Researcher: A binder has to pay for stripping water from whatever surface it covers, and this site on the flagellar hook-length control protein FliK, from Pseudomonadota, mixes greasy and charged side chains across helices, strands and loops. What chemistry should a nanobody bring to it?

The target sequence is: GNESADPATRAWRARFTLNVEPAGPVHALITLSGDKTFVRMWAERPATAQQLRDGVAELSQALARAELKPGDILVREGTPPQPAPPR

The starting nanobody is: QVQLQESGGGSVQAGGSLRLSCVASGSGIVPLVMDWYRQAPGKQRELVAGILIVGVTGYGDFVKGRFTISRDNAKNTVYLQMDSLKPEDTAVYYCAALVLSRKEGLGTYWGHGTQVTVSS

Predicted starting complex, target first:
Amino acid sequence: GNESADPATRAWRARFTLNVEPAGPVHALITLSGDKTFVRMWAERPATAQQLRDGVAELSQALARAELKPGDILVREGTPPQPAPPR
Amino acid sequence: QVQLQESGGGSVQAGGSLRLSCVASGSGIVPLVMDWYRQAPGKQRELVAGILIVGVTGYGDFVKGRFTISRDNAKNTVYLQMDSLKPEDTAVYYCAALVLSRKEGLGTYWGHGTQVTVSS
Repeated sequence: GNESADPATRAWRARFTLNVEPAGPVHALITLSGDKTFVRMWAERPATAQQLRDGVAELSQALARAELKPGDILVREGTPPQPAPPR
Repeated sequence: QVQLQESGGGSVQAGGSLRLSCVASGSGIVPLVMDWYRQAPGKQRELVAGILIVGVTGYGDFVKGRFTISRDNAKNTVYLQMDSLKPEDTAVYYCAALVLSRKEGLGTYWGHGTQVTVSS
């Protein structure tokens, strides 16, 4: 594996799902690439997707406070794409 | 290291109110999701409420509008306002969080719990 201690040379991905009423399913993919943190979120319900969009600035501020430089934060309606096949 | 500390538990009579708090502490953390669970003796732990850092909330069916979850992102703190308490709400209440940090990525953490007792 890569033994470099420099965080700027790492790529890092994390995924989570939350399913509670009345929000319905929410999925997130977080990618740490270089010095930036990218977030993609999906909500199946339109009202929930709008709530996520309304909160993007708050999420960006929270990342910055934690010294996780914010990159793009994107919100989609629906579910995330299926994982790619093995290489 | 990420730690969660609950407070605000105690004893009240039926119909009363309590407010629980939980603080997530640690260097460089983003508590993406903060939840309250409860467990009564001899029963399975069950979700009471959850809140995403963006403010989206959800509740367990038994809550029926009696509890309200909220959070203060500047303080990494989640609150549970519990109104119209019933003896059936007696349980240990646990804070749980899904926390992102640069050093450790995404992890799940639990507090030690706070006792809520509701007398009939």

Modeller: Every structure and change in binding here is computed, not measured. Numbering runs sequentially along each chain, without an antibody scheme. Each trial is compared with the working design, the best so far.

Researcher: Is the interaction likely to be reinforced by valine in place of Ile53, in the binder's CDR2?

Modeller: Ile53 rests on Ala62 in a target helix. No, binding is predicted to stay about the same, so isoleucine remains. The shorter valine only grazes that helix, suggesting the original contact contributes little.

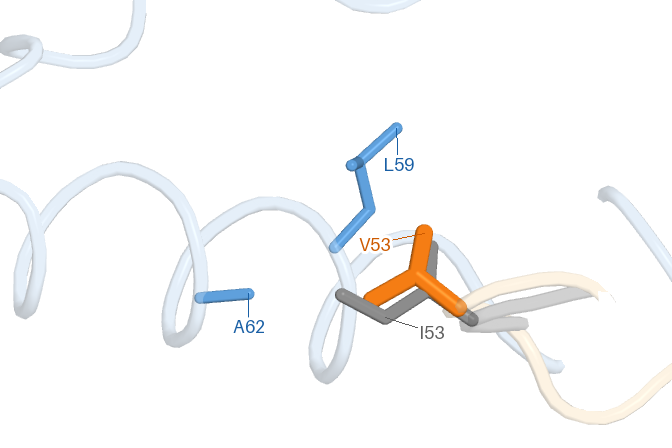
Valine (orange) in place of Ile53 (gray), with target Leu59 and Ala62 (blue). Only one of the repeated predictions is pictured each time, with dashes for its possible hydrogen bonds; some don't hold up in repeat predictions, and the text doesn't count them.

Researcher: How does glutamate in place of Lys103, in CDR3, affect recognition?

Modeller: Lys103 has no steady target contact. Predicted recognition is essentially unchanged, and lysine stays. Glutamate finds no partner either, probably explaining why the charge reversal is tolerated.

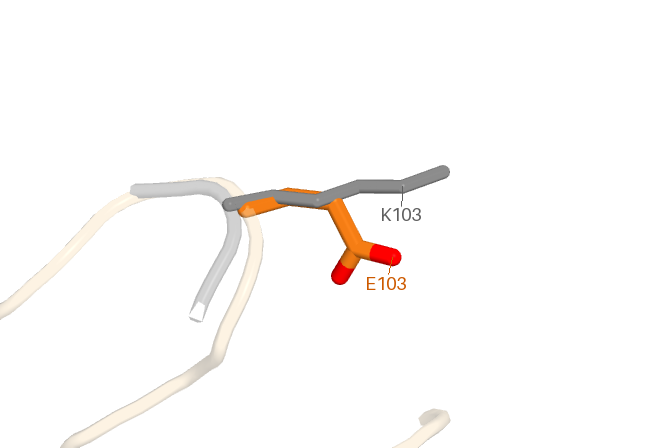
Glutamate in place of Lys103, with no target residue close enough to draw.

Researcher: Would you keep or drop aspartate in place of Leu106, in CDR3?

Modeller: Leu106 lies against target Ala14. Drop it; predicted binding suffers. Aspartate still meets Ala14, and holding a charge against nonpolar surface may be costly.

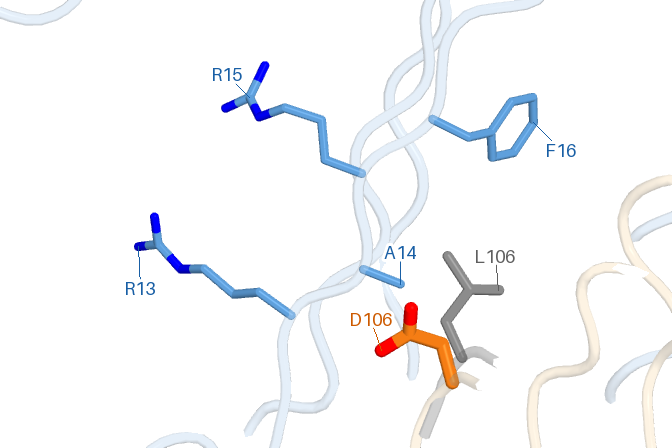
Aspartate in place of Leu106, with target Arg13, Ala14, Arg15 and Phe16.

Researcher: Could threonine in place of Val56, in CDR2, boost binding?

Modeller: Val56 leans on Gln51 in a target helix. No, it is expected to reduce binding, so valine stays. Threonine hydrogen-bonds to Gln51, but that may not repay the cost of taking its hydroxyl out of water.

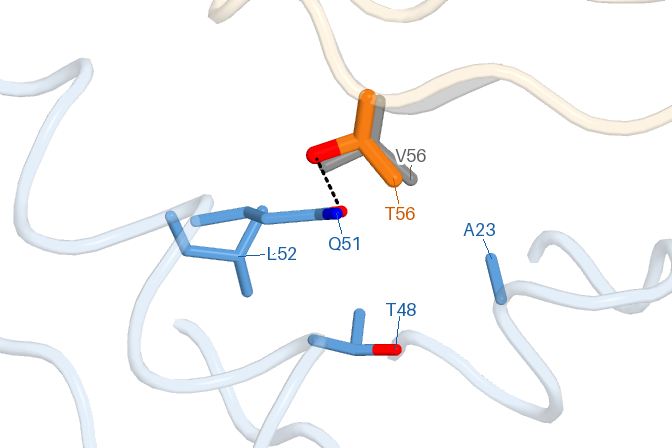
Threonine in place of Val56, with target Ala23, Thr48, Gln51 and Leu52.

Researcher: How does asparagine in place of Leu106 stack up against the working design?

Modeller: That leucine touches target Ala14. The variant is ahead on predicted binding and becomes the working design. Asparagine settles against target Trp12, while binder Leu32 gains target Ile30 and binder Leu100 gains target Leu32, though some other contacts go. A neutral amide may permit a fit that neither leucine nor charged aspartate favors.

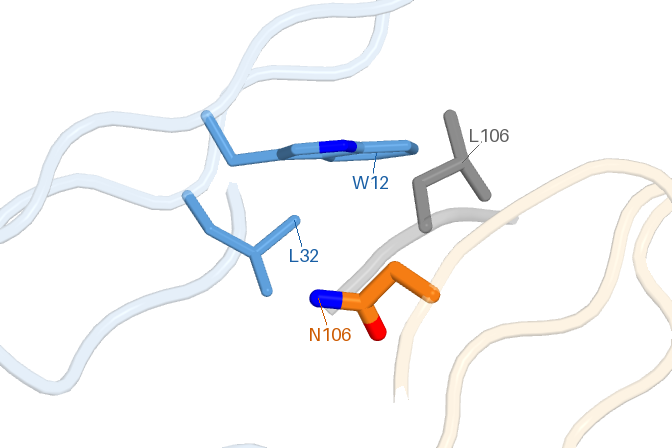
Asparagine in place of Leu106, with target Trp12 and Leu32 and the old binder overlaid on the new pose.

Researcher: Does phenylalanine in place of Met34, in CDR1, reduce binding?

Modeller: Met34 makes no lasting target contact. No, modelled binding holds, and methionine stays. The ring also lacks a target partner, which probably explains the indifference.

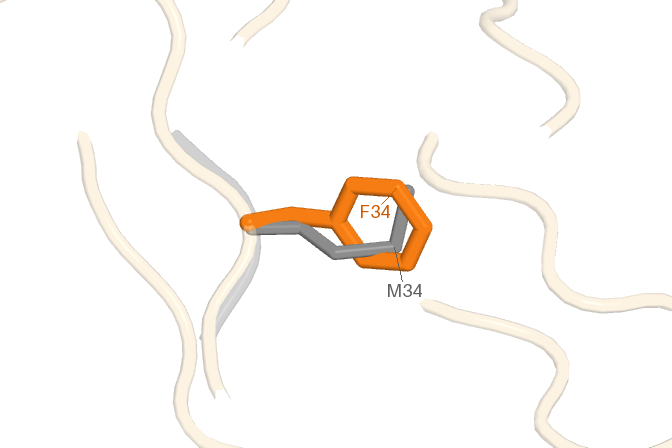
Phenylalanine in place of Met34, with no target residue near enough to show.

Researcher: Is the interaction now likely to be reinforced by valine in place of Ile53?

Modeller: Here Ile53 only brushes target Leu59 and Ala62. No, the prediction is again level, so isoleucine remains. Valine skims target Glu58 and Leu59, consistent with a peripheral position.

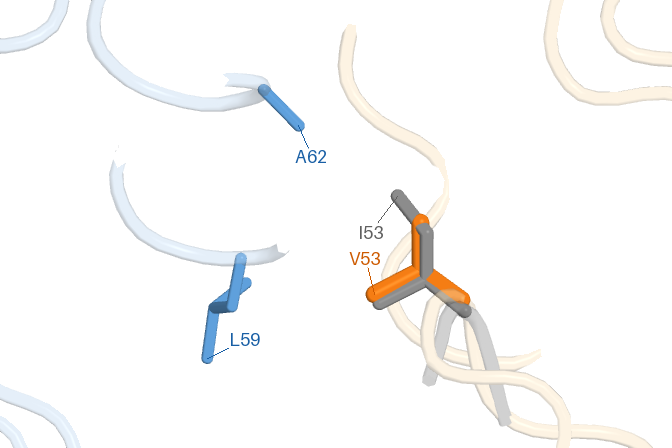
Valine in place of Ile53, with target Leu59 and Ala62.

Researcher: What does tyrosine in place of Gly58, in CDR2, do to recognition?

Modeller: Gly58 lightly touches Val20 and Glu21 in a target loop. Predicted recognition suffers badly, so glycine stays. Tyrosine presses on target Leu18 and Val20, but binder Leu100 loses target Leu32, and binder Arg102 loses its salt bridge to target Glu67. The ring may lever the binder out of position.

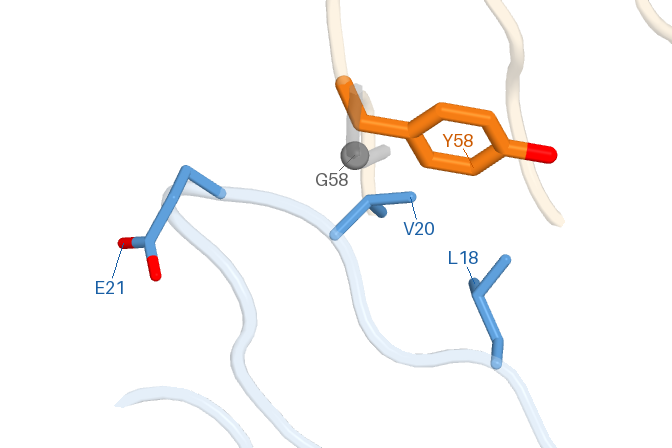
Tyrosine in place of Gly58, with target Leu18, Val20 and Glu21.

Researcher: Would you keep methionine in place of Leu52, in the binder's CDR2?

Modeller: That leucine sits on Phe16 in a target strand. Either would do; predicted binding hardly shifts, and leucine stays. Methionine additionally reaches target Val26 and Leu52, but binder Arg102 loses its salt bridge, perhaps cancelling the gain.

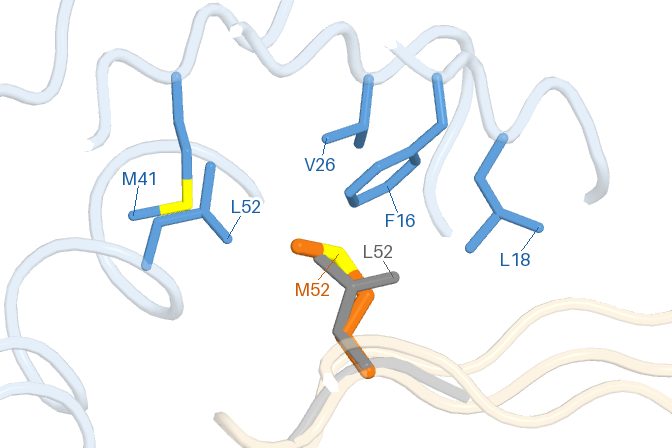
Methionine in place of binder Leu52, with target Phe16, Leu18, Val26, Met41 and Leu52.

Researcher: Could glutamate in place of Asp35, tyrosine in place of Leu98 and tryptophan in place of Leu100 together boost binding?

Modeller: Asp35, in CDR1, grazes target Leu18. In CDR3, Leu98 meets target Phe16, and Leu100 nestles among target Trp12, Ile30, Leu32 and Leu68. No, predicted binding falls sharply, and none is kept. Glutamate and tyrosine retain the old partners, while tryptophan trades target Leu32 and Leu68 for Ala14. The rings may be too bulky, but no single mutation can be blamed.

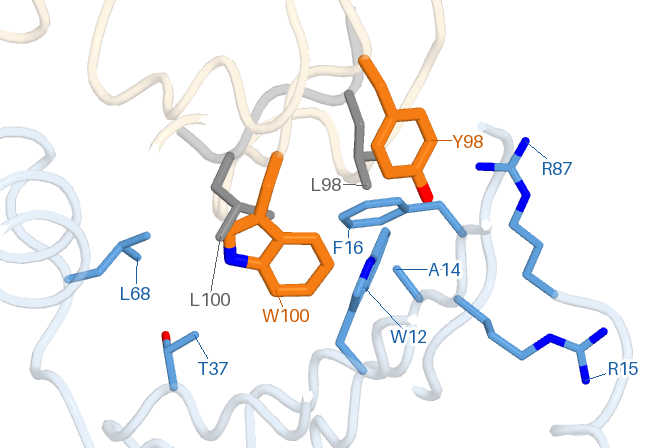
Tryptophan in place of Leu100 and tyrosine in place of Leu98, with target residues including Trp12, Ala14, Phe16 and Leu68.

Researcher: How does glutamate in place of Thr57, in CDR2, compare with the working design?

Modeller: Thr57 skims target Val20, Pro22 and Ala23. The variant is ahead in the predictions and is carried forward. Glutamate itself only brushes that loop, so its contacts don't explain the gain. Elsewhere, binder Leu47 meets target Leu18, and binder Thr108 gains a hydrogen bond to target Glu3.

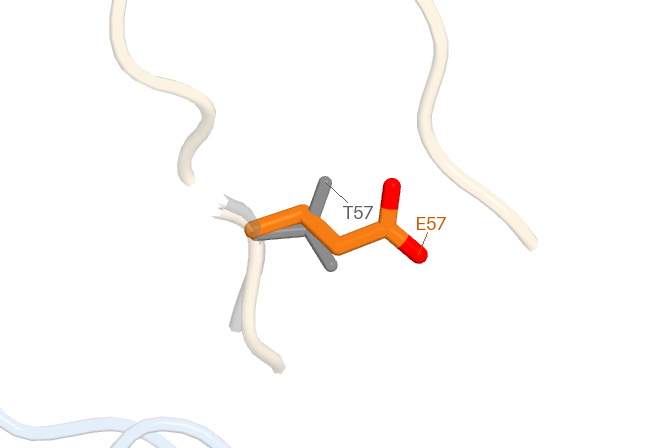
Glutamate in place of Thr57, with no target residue close enough to draw.

Researcher: With that neighbor changed, does tyrosine in place of Gly58 reduce binding?

Modeller: Gly58 grazes target Val20, Glu21 and Pro22. Yes, predicted binding again drops steeply, and glycine stays. Tyrosine meets target Leu18 and Val20 as before, while binder Leu47, Leu98 and Thr108 lose contacts. There seems to be too little room for a ring.

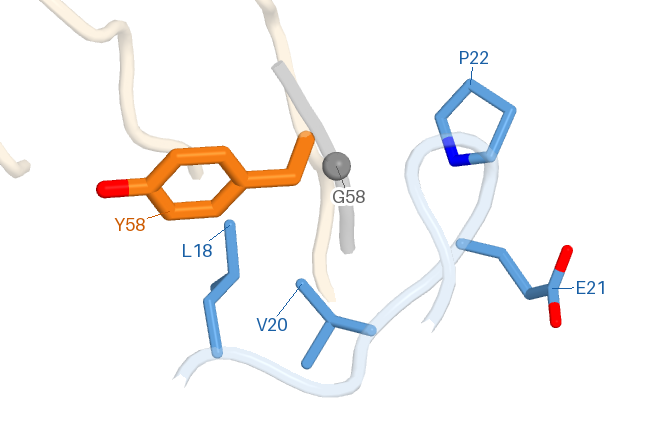
Tyrosine in place of Gly58, with target Leu18, Val20, Glu21 and Pro22.

Researcher: Is the interaction likely to be reinforced by leucine in place of Asn106?

Modeller: Asn106 rests against target Trp12. No, it is predicted to be severely undermined, so asparagine stays. Leucine returns to target Ala14, and binder Leu32 loses target Ile30. This reversal supports the idea that asparagine allows a better fit against the strands.

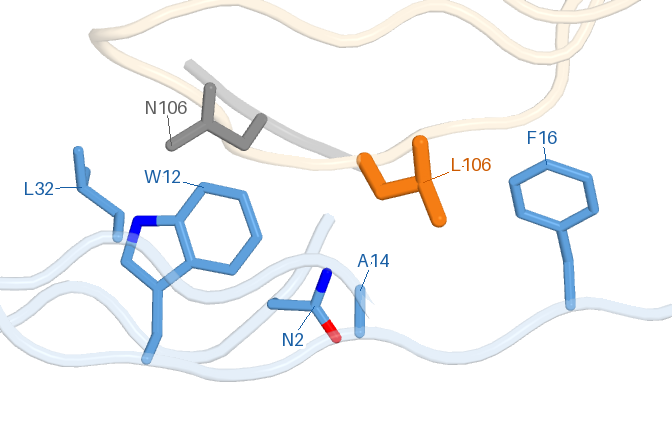
Leucine in place of Asn106, with target Asn2, Trp12, Ala14, Phe16 and Leu32.

Researcher: What happens to recognition with alanine in place of Ile29, serine in place of Glu104 and aspartate in place of Thr108?

Modeller: Ile29 in CDR1 and Glu104 in CDR3 lack steady target contacts; Thr108, also in CDR3, hydrogen-bonds to target Glu3. Predicted recognition improves, and all three join the working design. Ala29 and Ser104 find no partners, but binder Asp108 and Asp35 form salt bridges with target Arg87, whose backbone hydrogen-bonds to framework Tyr37. That network is a plausible cause, though no mutation is tested alone.

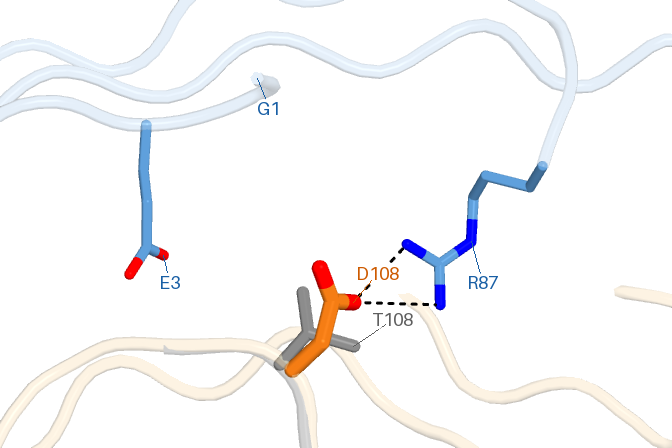
Aspartate in place of Thr108, with target Gly1, Glu3 and Arg87.

Researcher: Would you keep a variant with alanine in place of Val56, asparagine in place of Tyr59 and phenylalanine in place of Leu98?

Modeller: Val56 touches target Gln51 and Leu52, Tyr59 in CDR2 shares a backbone hydrogen bond with target Glu21, and Leu98 meets target Phe16. Drop it; modelled binding suffers greatly. The binder shifts, and none of the new residues holds a steady contact. Several supports seem to fail together, so the blame can't be divided.

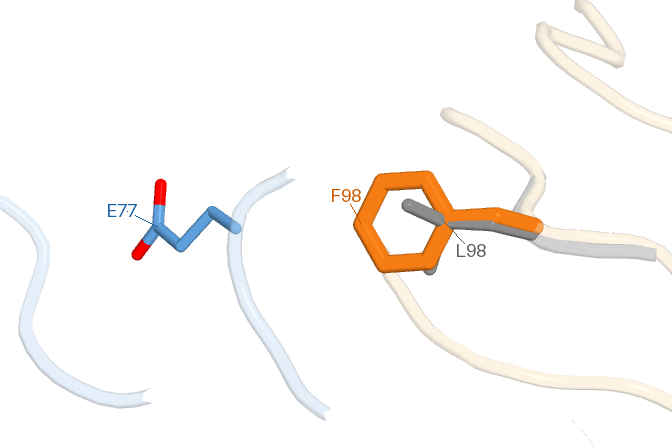
Phenylalanine in place of Leu98, with target Glu77 and the old binder overlaid on the new pose.

Researcher: Could proline in place of Gly107, in CDR3, boost binding?

Modeller: Gly107 brushes target Glu3 and Trp12. No, binding is expected to weaken, and glycine stays. Proline meets target Ala14, while binder Asn106 loses target Trp12. Its restricted backbone may bend the loop unfavorably.

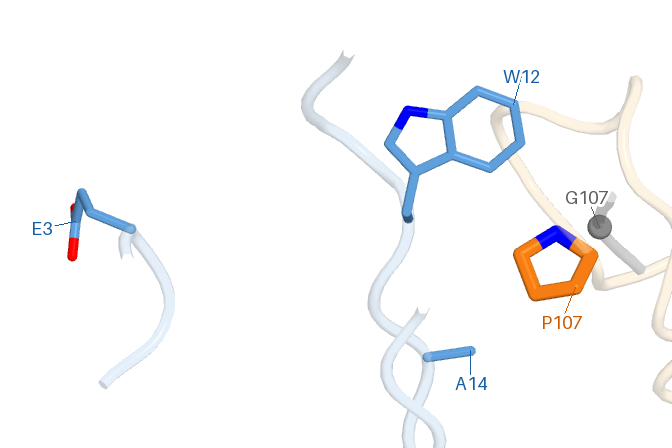
Proline in place of Gly107, with target Glu3, Trp12 and Ala14.

Researcher: How does threonine in place of Val54, in CDR2, stack up?

Modeller: Val54 lies along helical target residues Leu52, Gly55 and Leu59. Predicted binding is roughly level, so valine remains. Threonine touches target Met41, Leu52 and Gly55; its similar branched shape may be enough here.

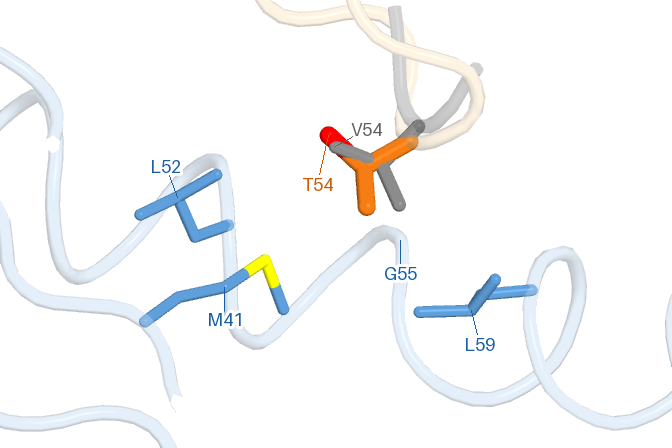
Threonine in place of Val54, with target Met41, Leu52, Gly55 and Leu59.

Researcher: Does histidine in place of Tyr59 reduce binding?

Modeller: Tyr59 pairs backbone to backbone with target Glu21. No, computed binding holds, and tyrosine stays. Histidine preserves that hydrogen bond and adds another to the same backbone, suggesting the main-chain pairing matters more than which ring is present.

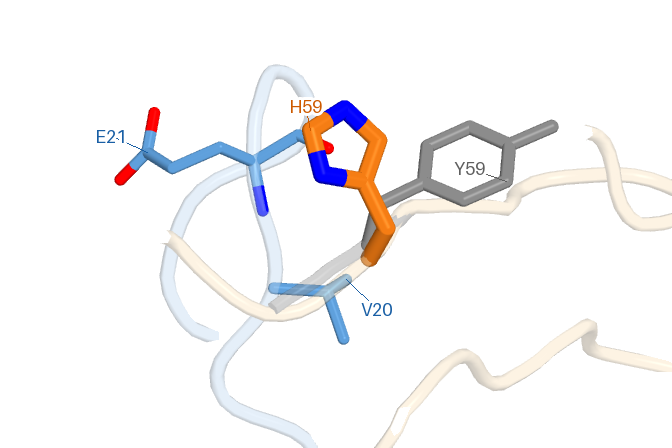
Histidine in place of Tyr59, with target Val20 and Glu21.

Researcher: Is the interaction likely to be reinforced by glutamine in place of Leu98?

Modeller: Leu98 sits against target Phe16. No, it is predicted to be greatly undermined, so leucine stays. Glutamine still touches Phe16 and hydrogen-bonds to the backbone of target Thr17, but binder Val33 loses target Phe16 and Arg87. A polar amide probably disrupts this greasy cluster.

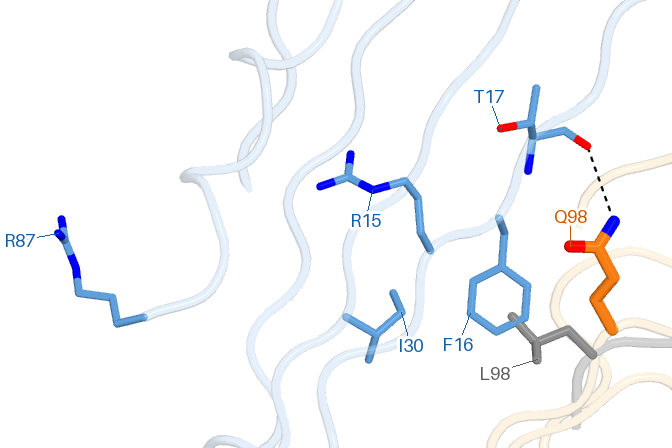
Glutamine in place of Leu98, with target Arg15, Phe16, Thr17, Ile30 and Arg87.

Researcher: Which design comes out best overall?

Modeller: The one carrying Ala29, Glu57, Ser104, Asn106 and Asp108. It is predicted to bind far better than the start, with a confidently modelled interface.

Its sequence is: QVQLQESGGGSVQAGGSLRLSCVASGSGAVPLVMDWYRQAPGKQRELVAGILIVGVEGYGDFVKGRFTISRDNAKNTVYLQMDSLKPEDTAVYYCAALVLSRKSGNGDYWGHGTQVTVSS

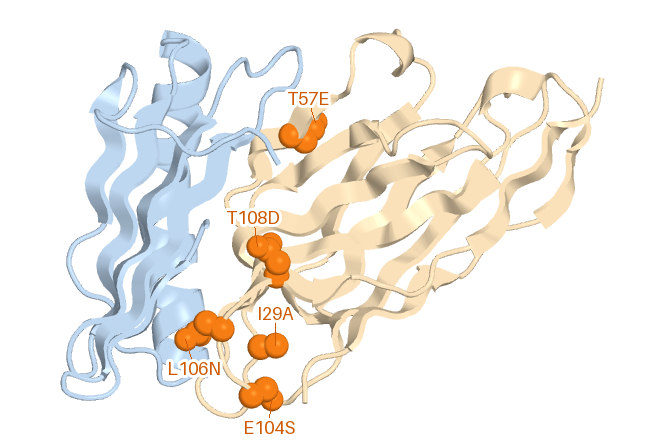
The final complex, with the target pale blue, the binder pale orange and side chains that differ from the start as orange spheres.

Researcher: So what does this target want from a binder?

Modeller: The predictions favor a core of aliphatic side chains: binder Val33, Leu52 and Leu98 around target Phe16, binder Leu100 among target Trp12, Ile30, Leu32 and Leu68, and binder Val54 and Val56 along the helical surface. Around that core, they favor a neutral amide at binder position 106 beside target Trp12 and, for unclear reasons, glutamate at 57. The best model also pairs binder Asp35 and Asp108 with target Arg87, binder Arg102 with target Glu67, and the backbone of binder Tyr59 with target Glu21.

On the binder, they argue against a large ring at 58, proline at 107, leucine or aspartate at 106, and polar replacements at 56 or 98, even ones that add a hydrogen bond. Aromatic residues at 98 and 100 are suspect too, though they appear only alongside other mutations.